The target was an LmbE family protein.

Target sequence: MILNSYNNILVLAPHTDDGELGLGGTISKLIELGKKVTYVAFSTAQQSVPEGFPKDILKTEVKKATAQLGISPENLIIYNYEVRKLGYVRQEILEELIRLKKANNFDLVFIPSLHDIHQDHTTIAQEGLRAFKNTTLLGYELIWNNLTFNTQCFVELNREHIQAKVEALKAYESQGTRDYLSEEFIFSLAKTRGVQAGCPYAEAFEVVRLFL

Starting minibinder sequence: MTAAELRRRIRRRLRRAIREARRDGGGVRRVFIEDALFVLFPDGTIILFIVDATPEERERLERRFR

All structures, and all judgments of whether an edit strengthened, weakened or preserved binding, were computed rather than measured.

In trial 1, the binder bearing A to L at position 3 was predicted to bind the target less strongly than the starting design. A3, in the binder's first helix, had rested against target S5, whereas the leucine variant could not be placed reliably on the target. The site may have had too little room for a larger side chain. The starting design remained the current lead.

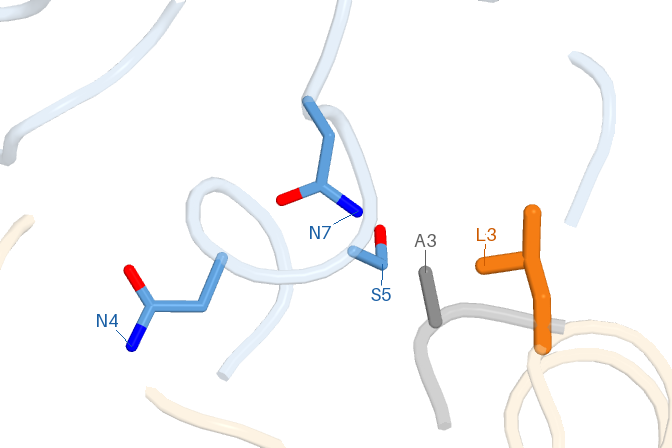
A to L at position 3 near target N4, S5 and N7, with the old side chain in gray, the new one in orange and target residues in blue. Dashes in these pictures mark polar contacts in a single prediction; the text goes by what most predictions agree on, which may be fewer bonds.

In trial 2, modeling suggested that, upon changing L to Y at position 6, the binder lost affinity. L6 had lain against target N4 and S5, one helical turn beyond binder A3. With tyrosine, the binding mode became uncertain, possibly because the long, rigid ring fitted poorly between helix and target. Leucine was retained.

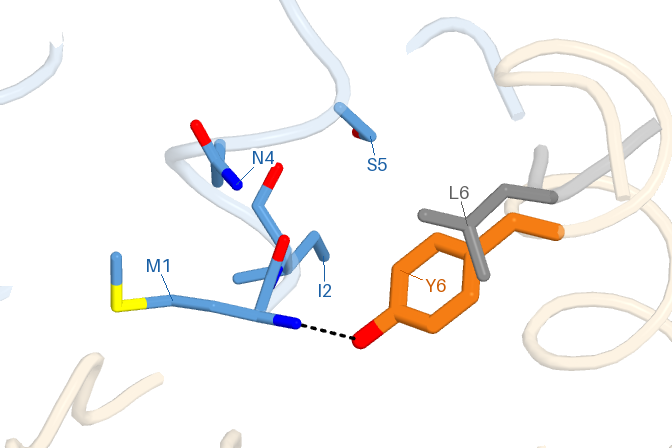
L to Y at position 6, with target M1, I2, N4 and S5.

Trial 3, R to V at position 7, likely gave a far poorer binder than the current lead. From the first helix, R7 had hydrogen-bonded to the backbone of target S5 and packed against S5 and L212. No dependable complex emerged for valine, which has neither arginine's reach nor its hydrogen-bond donors and is also less suited to a helix. The edit was discarded.

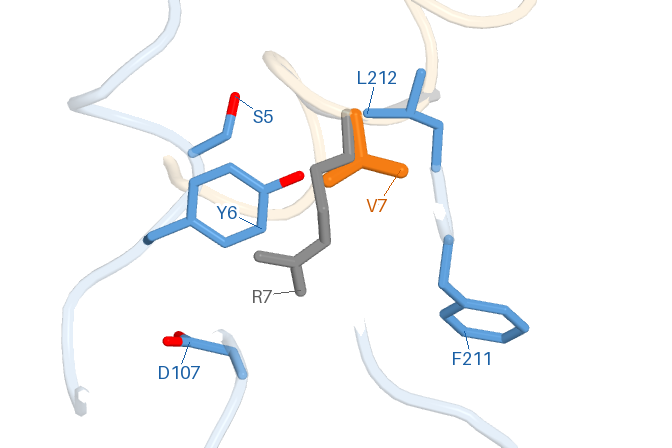
R to V at position 7, with the variant overlaid on the earlier design's pose beside target S5, D107 and L212.

In trial 4, E to D at position 34 was a probable impairment. In a binder loop, E34 had touched target M1 and I2 and shared a backbone hydrogen bond with I2. The aspartate variant had no well-defined placement. Because the charge was preserved, the cost may have come from holding the carboxylate closer to the backbone, with less nonpolar surface for packing. Glutamate was kept.

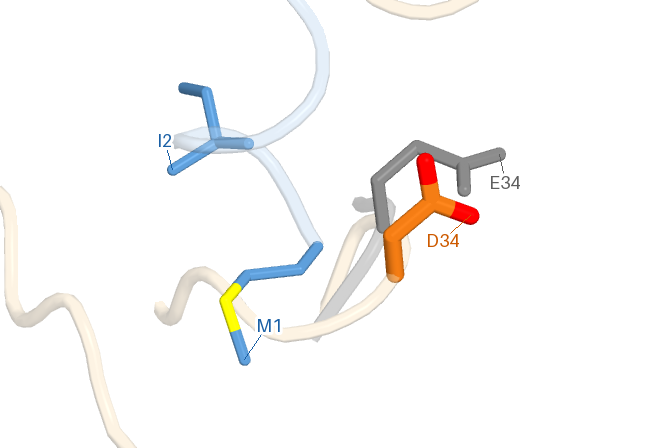
E to D at position 34, with target M1 and I2.

In trial 5, the binder bearing V to R at position 51 was predicted to outperform the current lead. V51, in the loop after the third strand, had simply leaned on target E156. Arginine kept that contact, formed a salt bridge with E156 and hydrogen-bonded to the backbone of target A197 and G198. A long cationic side chain appeared well matched to this acidic residue and the nearby carbonyls.

Elsewhere, binder D35 gained contact with target M1 and a hydrogen bond to the I2 backbone, while binder E34 lost its backbone bond to I2. Binder I50 and R64 ceased to touch target C153 and G198, respectively. The edit was carried forward.

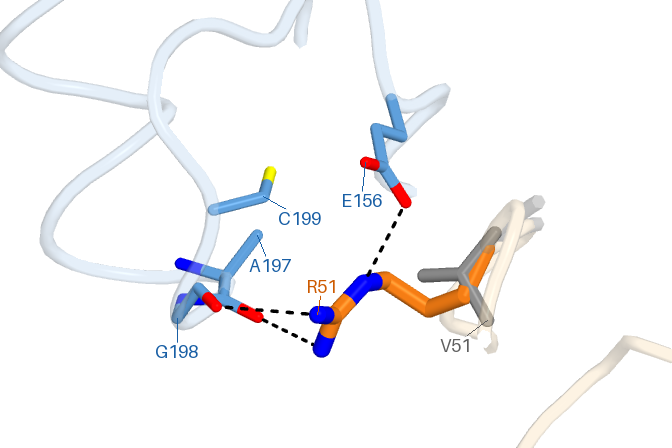
V to R at position 51, with target E156, A197, G198 and C199.

Bearing D to F at position 35 and R to K at position 51, the trial 6 binder was predicted to bind far less strongly than the current lead. Both loop residues had hydrogen-bonded to the target backbone, and the variant could not be positioned with confidence. Phenylalanine has no polar group, and lysine keeps the charge but lacks arginine's broad array of donors. Either edit could have been responsible, and neither was kept.

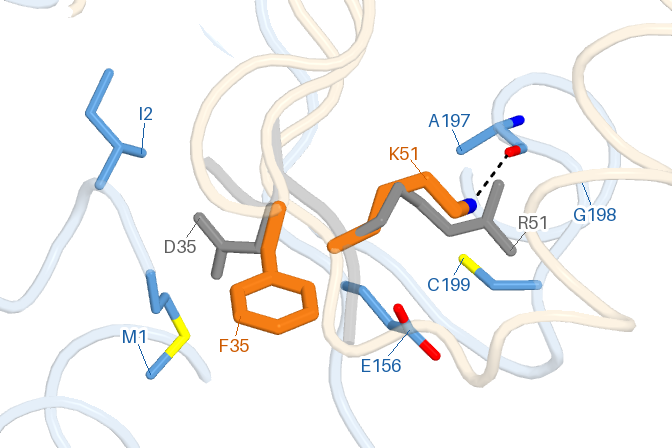
D to F at position 35 and R to K at position 51, with target M1, I2, E156, A197 and G198.

In trial 7, modeling suggested that changing R to T at position 7 cost the binder much of its affinity. R7 had again engaged target S5 and L212, and its replacement again left the complex ill defined. Threonine is polar but, like valine, short and β-branched, so a hydroxyl apparently could not stand in for arginine's reach. R7 stayed.

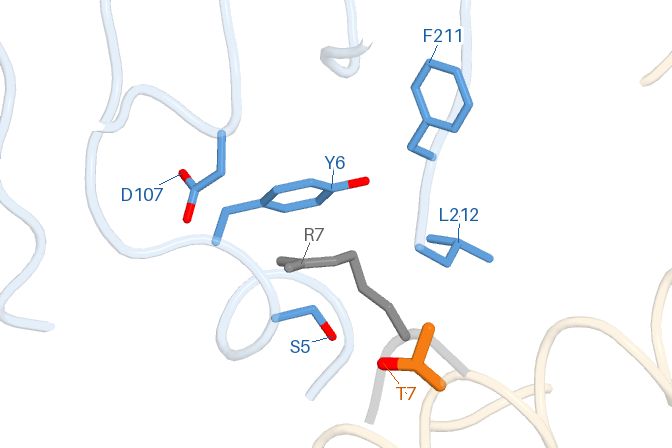
R to T at position 7, with target S5, D107 and L212.

Trial 8, L to I at position 48, likely gave a better binder than the current lead. In the third strand, L48 had paired through backbone hydrogen bonds with target Q152 and F154 and had touched C153. Isoleucine preserved these interactions and also reached target L210. The added hydrophobic contact, together with isoleucine's preference for strands, plausibly explained the gain. I48 joined R51 in the current lead.

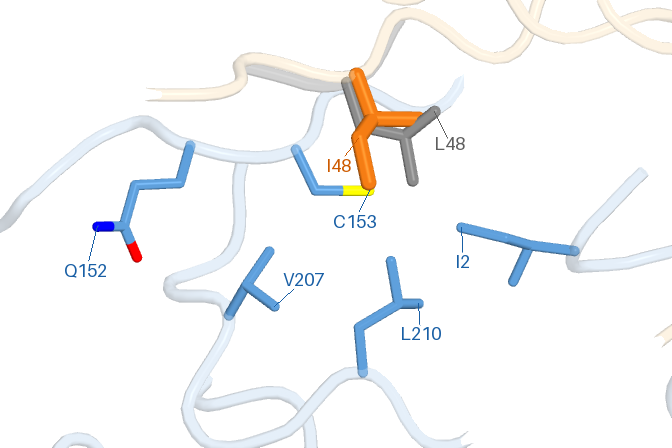
L to I at position 48, with target Q152, C153, V207 and L210.

In trial 9, F to W at position 32 was a probable improvement. Neither aromatic residue, in the binder's first strand, made lasting contact with the target. Binder R64 gained hydrogen bonds to the backbone of target V195 and Q196, while binder I47 lost contact with target F154. Binder D52 lost both its salt bridge to target K29 and its unfavorable proximity to target E156. Tryptophan may have adjusted the binder's own packing, although the contacts established no mechanism. The edit was carried forward.

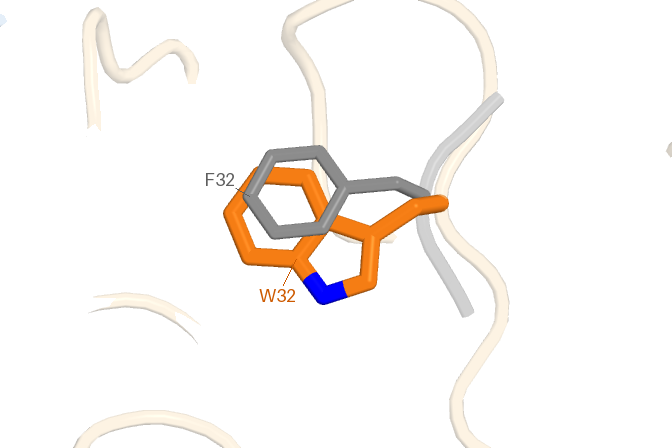
F to W at position 32, with no target residue near enough to be shown.

In trial 10, the binder bearing I to T at position 47 was predicted to perform like the current lead. I47, in the third strand, had touched target Q152, and threonine touched F154 as well. Binder D52 regained its salt bridge to target K29 but also approached the like-charged E156. The position seemed to accept either a polar or a nonpolar β-branched residue. The current lead was unchanged.

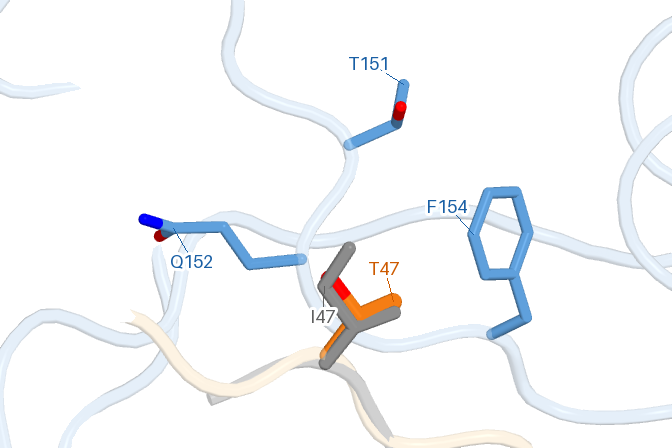
I to T at position 47, with target T151, Q152 and F154.

Bearing I to V at position 46 and R to M at position 51, the trial 11 binder was expected to bind much less strongly. Either residue at strand position 46 only grazed target Q152. Methionine preserved arginine's packing against target E156 and C199 but lost the salt bridge and the hydrogen bonds to A197 and G198. Among other shifts, binder R64 lost its bond to target Q196. The missing polar interactions were the likeliest cause, although the edits were not tested separately. Both were dropped.

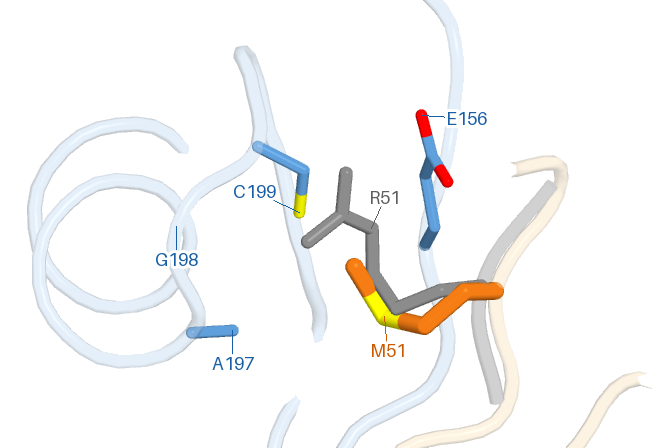
R to M at position 51, with target E156, A197, G198 and C199.

In trial 12, modeling suggested that, upon changing V to T at position 28, the binder retained its affinity. This loop position had no persistent contact with the target before or after, so exchanging a methyl group for a hydroxyl presumably mattered little to the interface. The edit was not adopted.

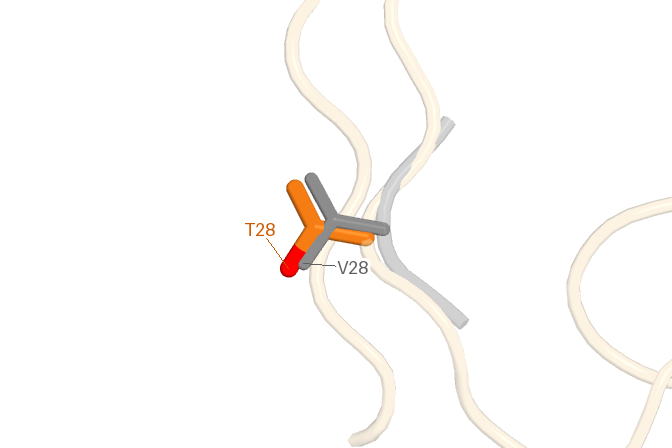
V to T at position 28, with no target residue close enough to be drawn.

Trial 13, D to R at position 24 with I to T at position 47, gave a binder likely on par with the current lead. Position 24, in the first helix, did not engage the target with either charge. T47 again added target F154 to the existing Q152 contact, without evident benefit. The pair was not adopted.

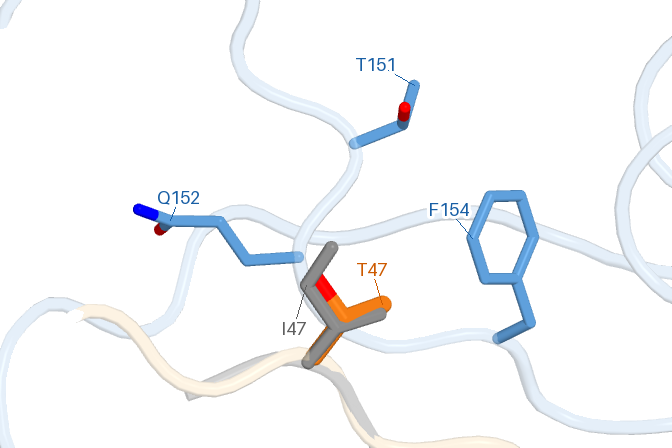
I to T at position 47, beside target T151, Q152 and F154.

In trial 14, D to R at position 24 alone probably made no difference. Neither side chain held a stable contact with the target. Together with trials 10 and 13, this suggested that the charge reversal was neutral in itself and had not been masking an effect of T47. D24 remained.

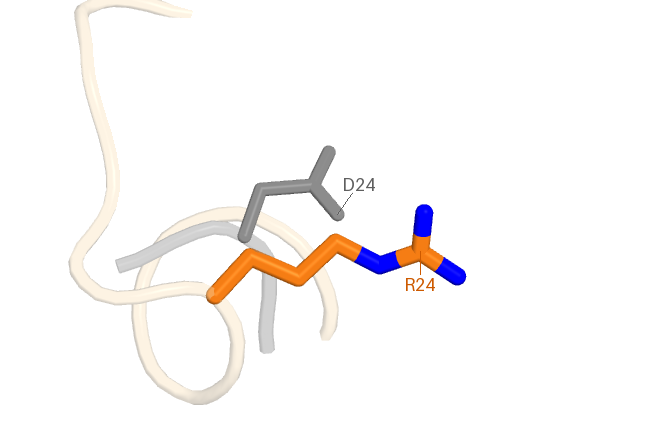
D to R at position 24, with no target residue near enough to appear.

In trial 15, the binder bearing E to D at position 34 and R to P at position 51 was predicted to underperform the current lead by a wide margin. E34 had touched target M1 and I2 and hydrogen-bonded to the M1 backbone, while R51 had linked target E156 with A197 and G198. No reliable arrangement was found for the variant. Proline cannot reproduce arginine's polar bonds and restricts the backbone, and aspartate had already been unfavorable in trial 4, so both may have contributed. Neither was kept.

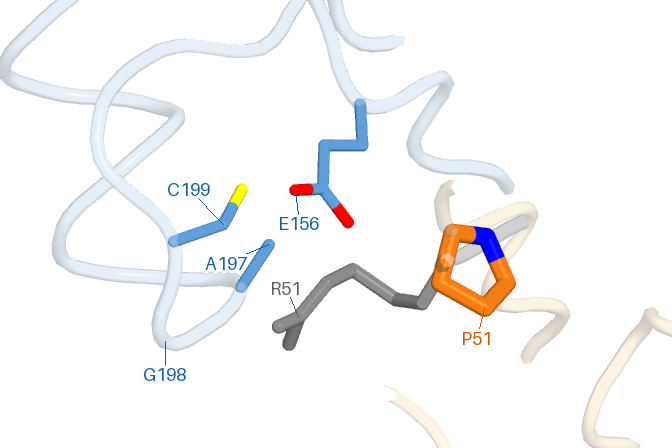
R to P at position 51, with target E156, A197, G198 and C199.

Bearing E to L at position 34, the trial 16 binder was predicted to bind with essentially unchanged strength. Leucine gave up the hydrogen bond to target M1 and only brushed M1 and I2, so glutamate's contacts appeared dispensable in this background. The earlier penalty for aspartate may therefore have reflected a poorly placed charge or altered loop geometry, though it arose in a different lead. E34 was retained.

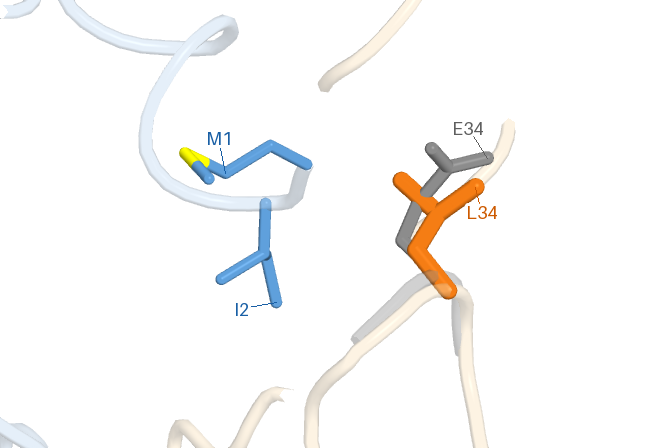
E to L at position 34, with target M1 and I2.

In trial 17, modeling suggested that, upon changing R to V at position 51, the binder suffered a large loss of affinity. Valine still touched target E156, but the salt bridge, the hydrogen bonds to A197 and G198 and the contact with C199 all disappeared. Renewed packing of binder I47 against target F154 did not compensate. This reversion isolated the importance of R51, which stayed in the current lead.

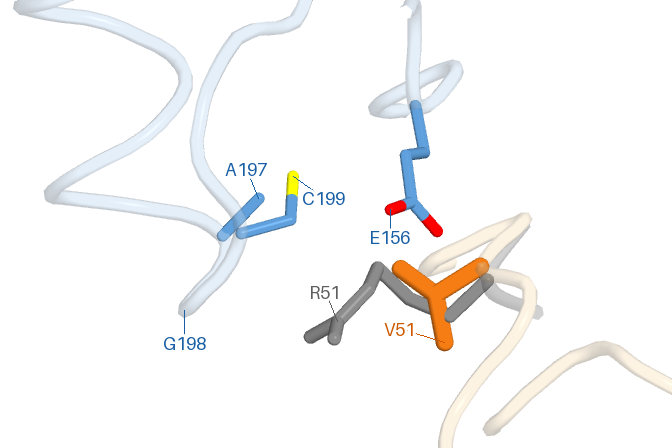
R to V at position 51, with target E156, A197, G198 and C199.

Trial 18, R to A at position 30 with I to T at position 47, likely gave a better binder than the current lead. Position 30, in the first strand, had no consistent target contact with either residue, and T47 again touched target F154 as well as Q152. Binder L6 lost contact with target S5, and binder R7 lost a salt bridge to target D107. These contacts did not explain the gain. Because T47 alone had been neutral, A30 presumably contributed, either by itself or in combination. Both edits were carried forward.

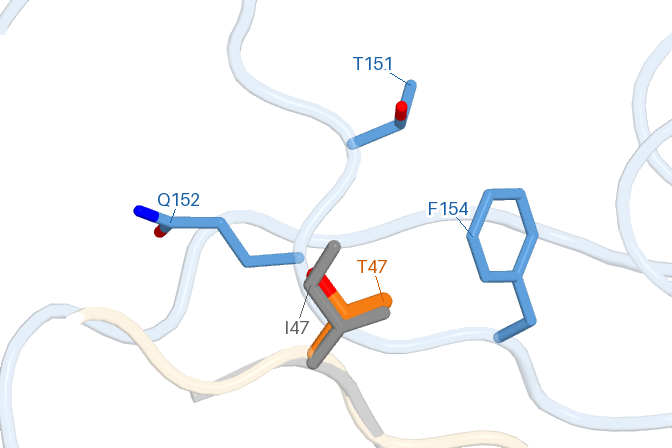
I to T at position 47, shown with target T151, Q152 and F154.

The best design overall came from trial 18 and was predicted to bind far better than the starting design. It carried R to A at position 30, F to W at position 32, I to T at position 47, L to I at position 48 and V to R at position 51.

Final sequence: MTAAELRRRIRRRLRRAIREARRDGGGVRAVWIEDALFVLFPDGTITIFIRDATPEERERLERRFR

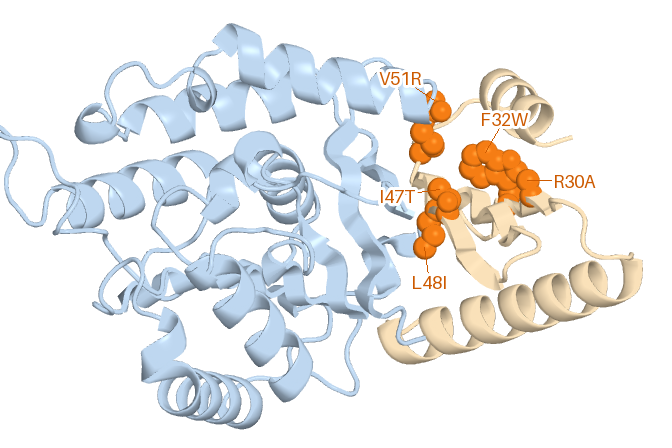
The final complex, with the target in pale blue, the binder in pale orange and side chains that differ from the start as orange spheres.

Overall, the predictions favored a binder whose third strand paired with the target backbone at Q152, F154 and E156. Along that strand, isoleucine was preferred to leucine at binder position 48, position 47 accepted isoleucine or threonine, and the unedited F49 and I50 supplied hydrophobic packing. The clearest preference was for arginine at position 51, where it could engage both target E156 and the backbone of A197 and G198. In the first helix, facing target N4, S5 and L212, the predictions favored a small residue at position 3, leucine at position 6 and arginine at position 7. Binder I10, A36, F38 and I50 surrounded target I2, although those positions were not varied. Away from the interface, W32 was favored, as was A30 together with T47, for reasons that remained uncertain.

The predictions argued against added bulk at binder positions 3 and 6, short β-branched residues at position 7 and aspartate at position 34, where leucine was tolerated. Every variant that gave up R51, alone or alongside another edit, was predicted to bind far more weakly.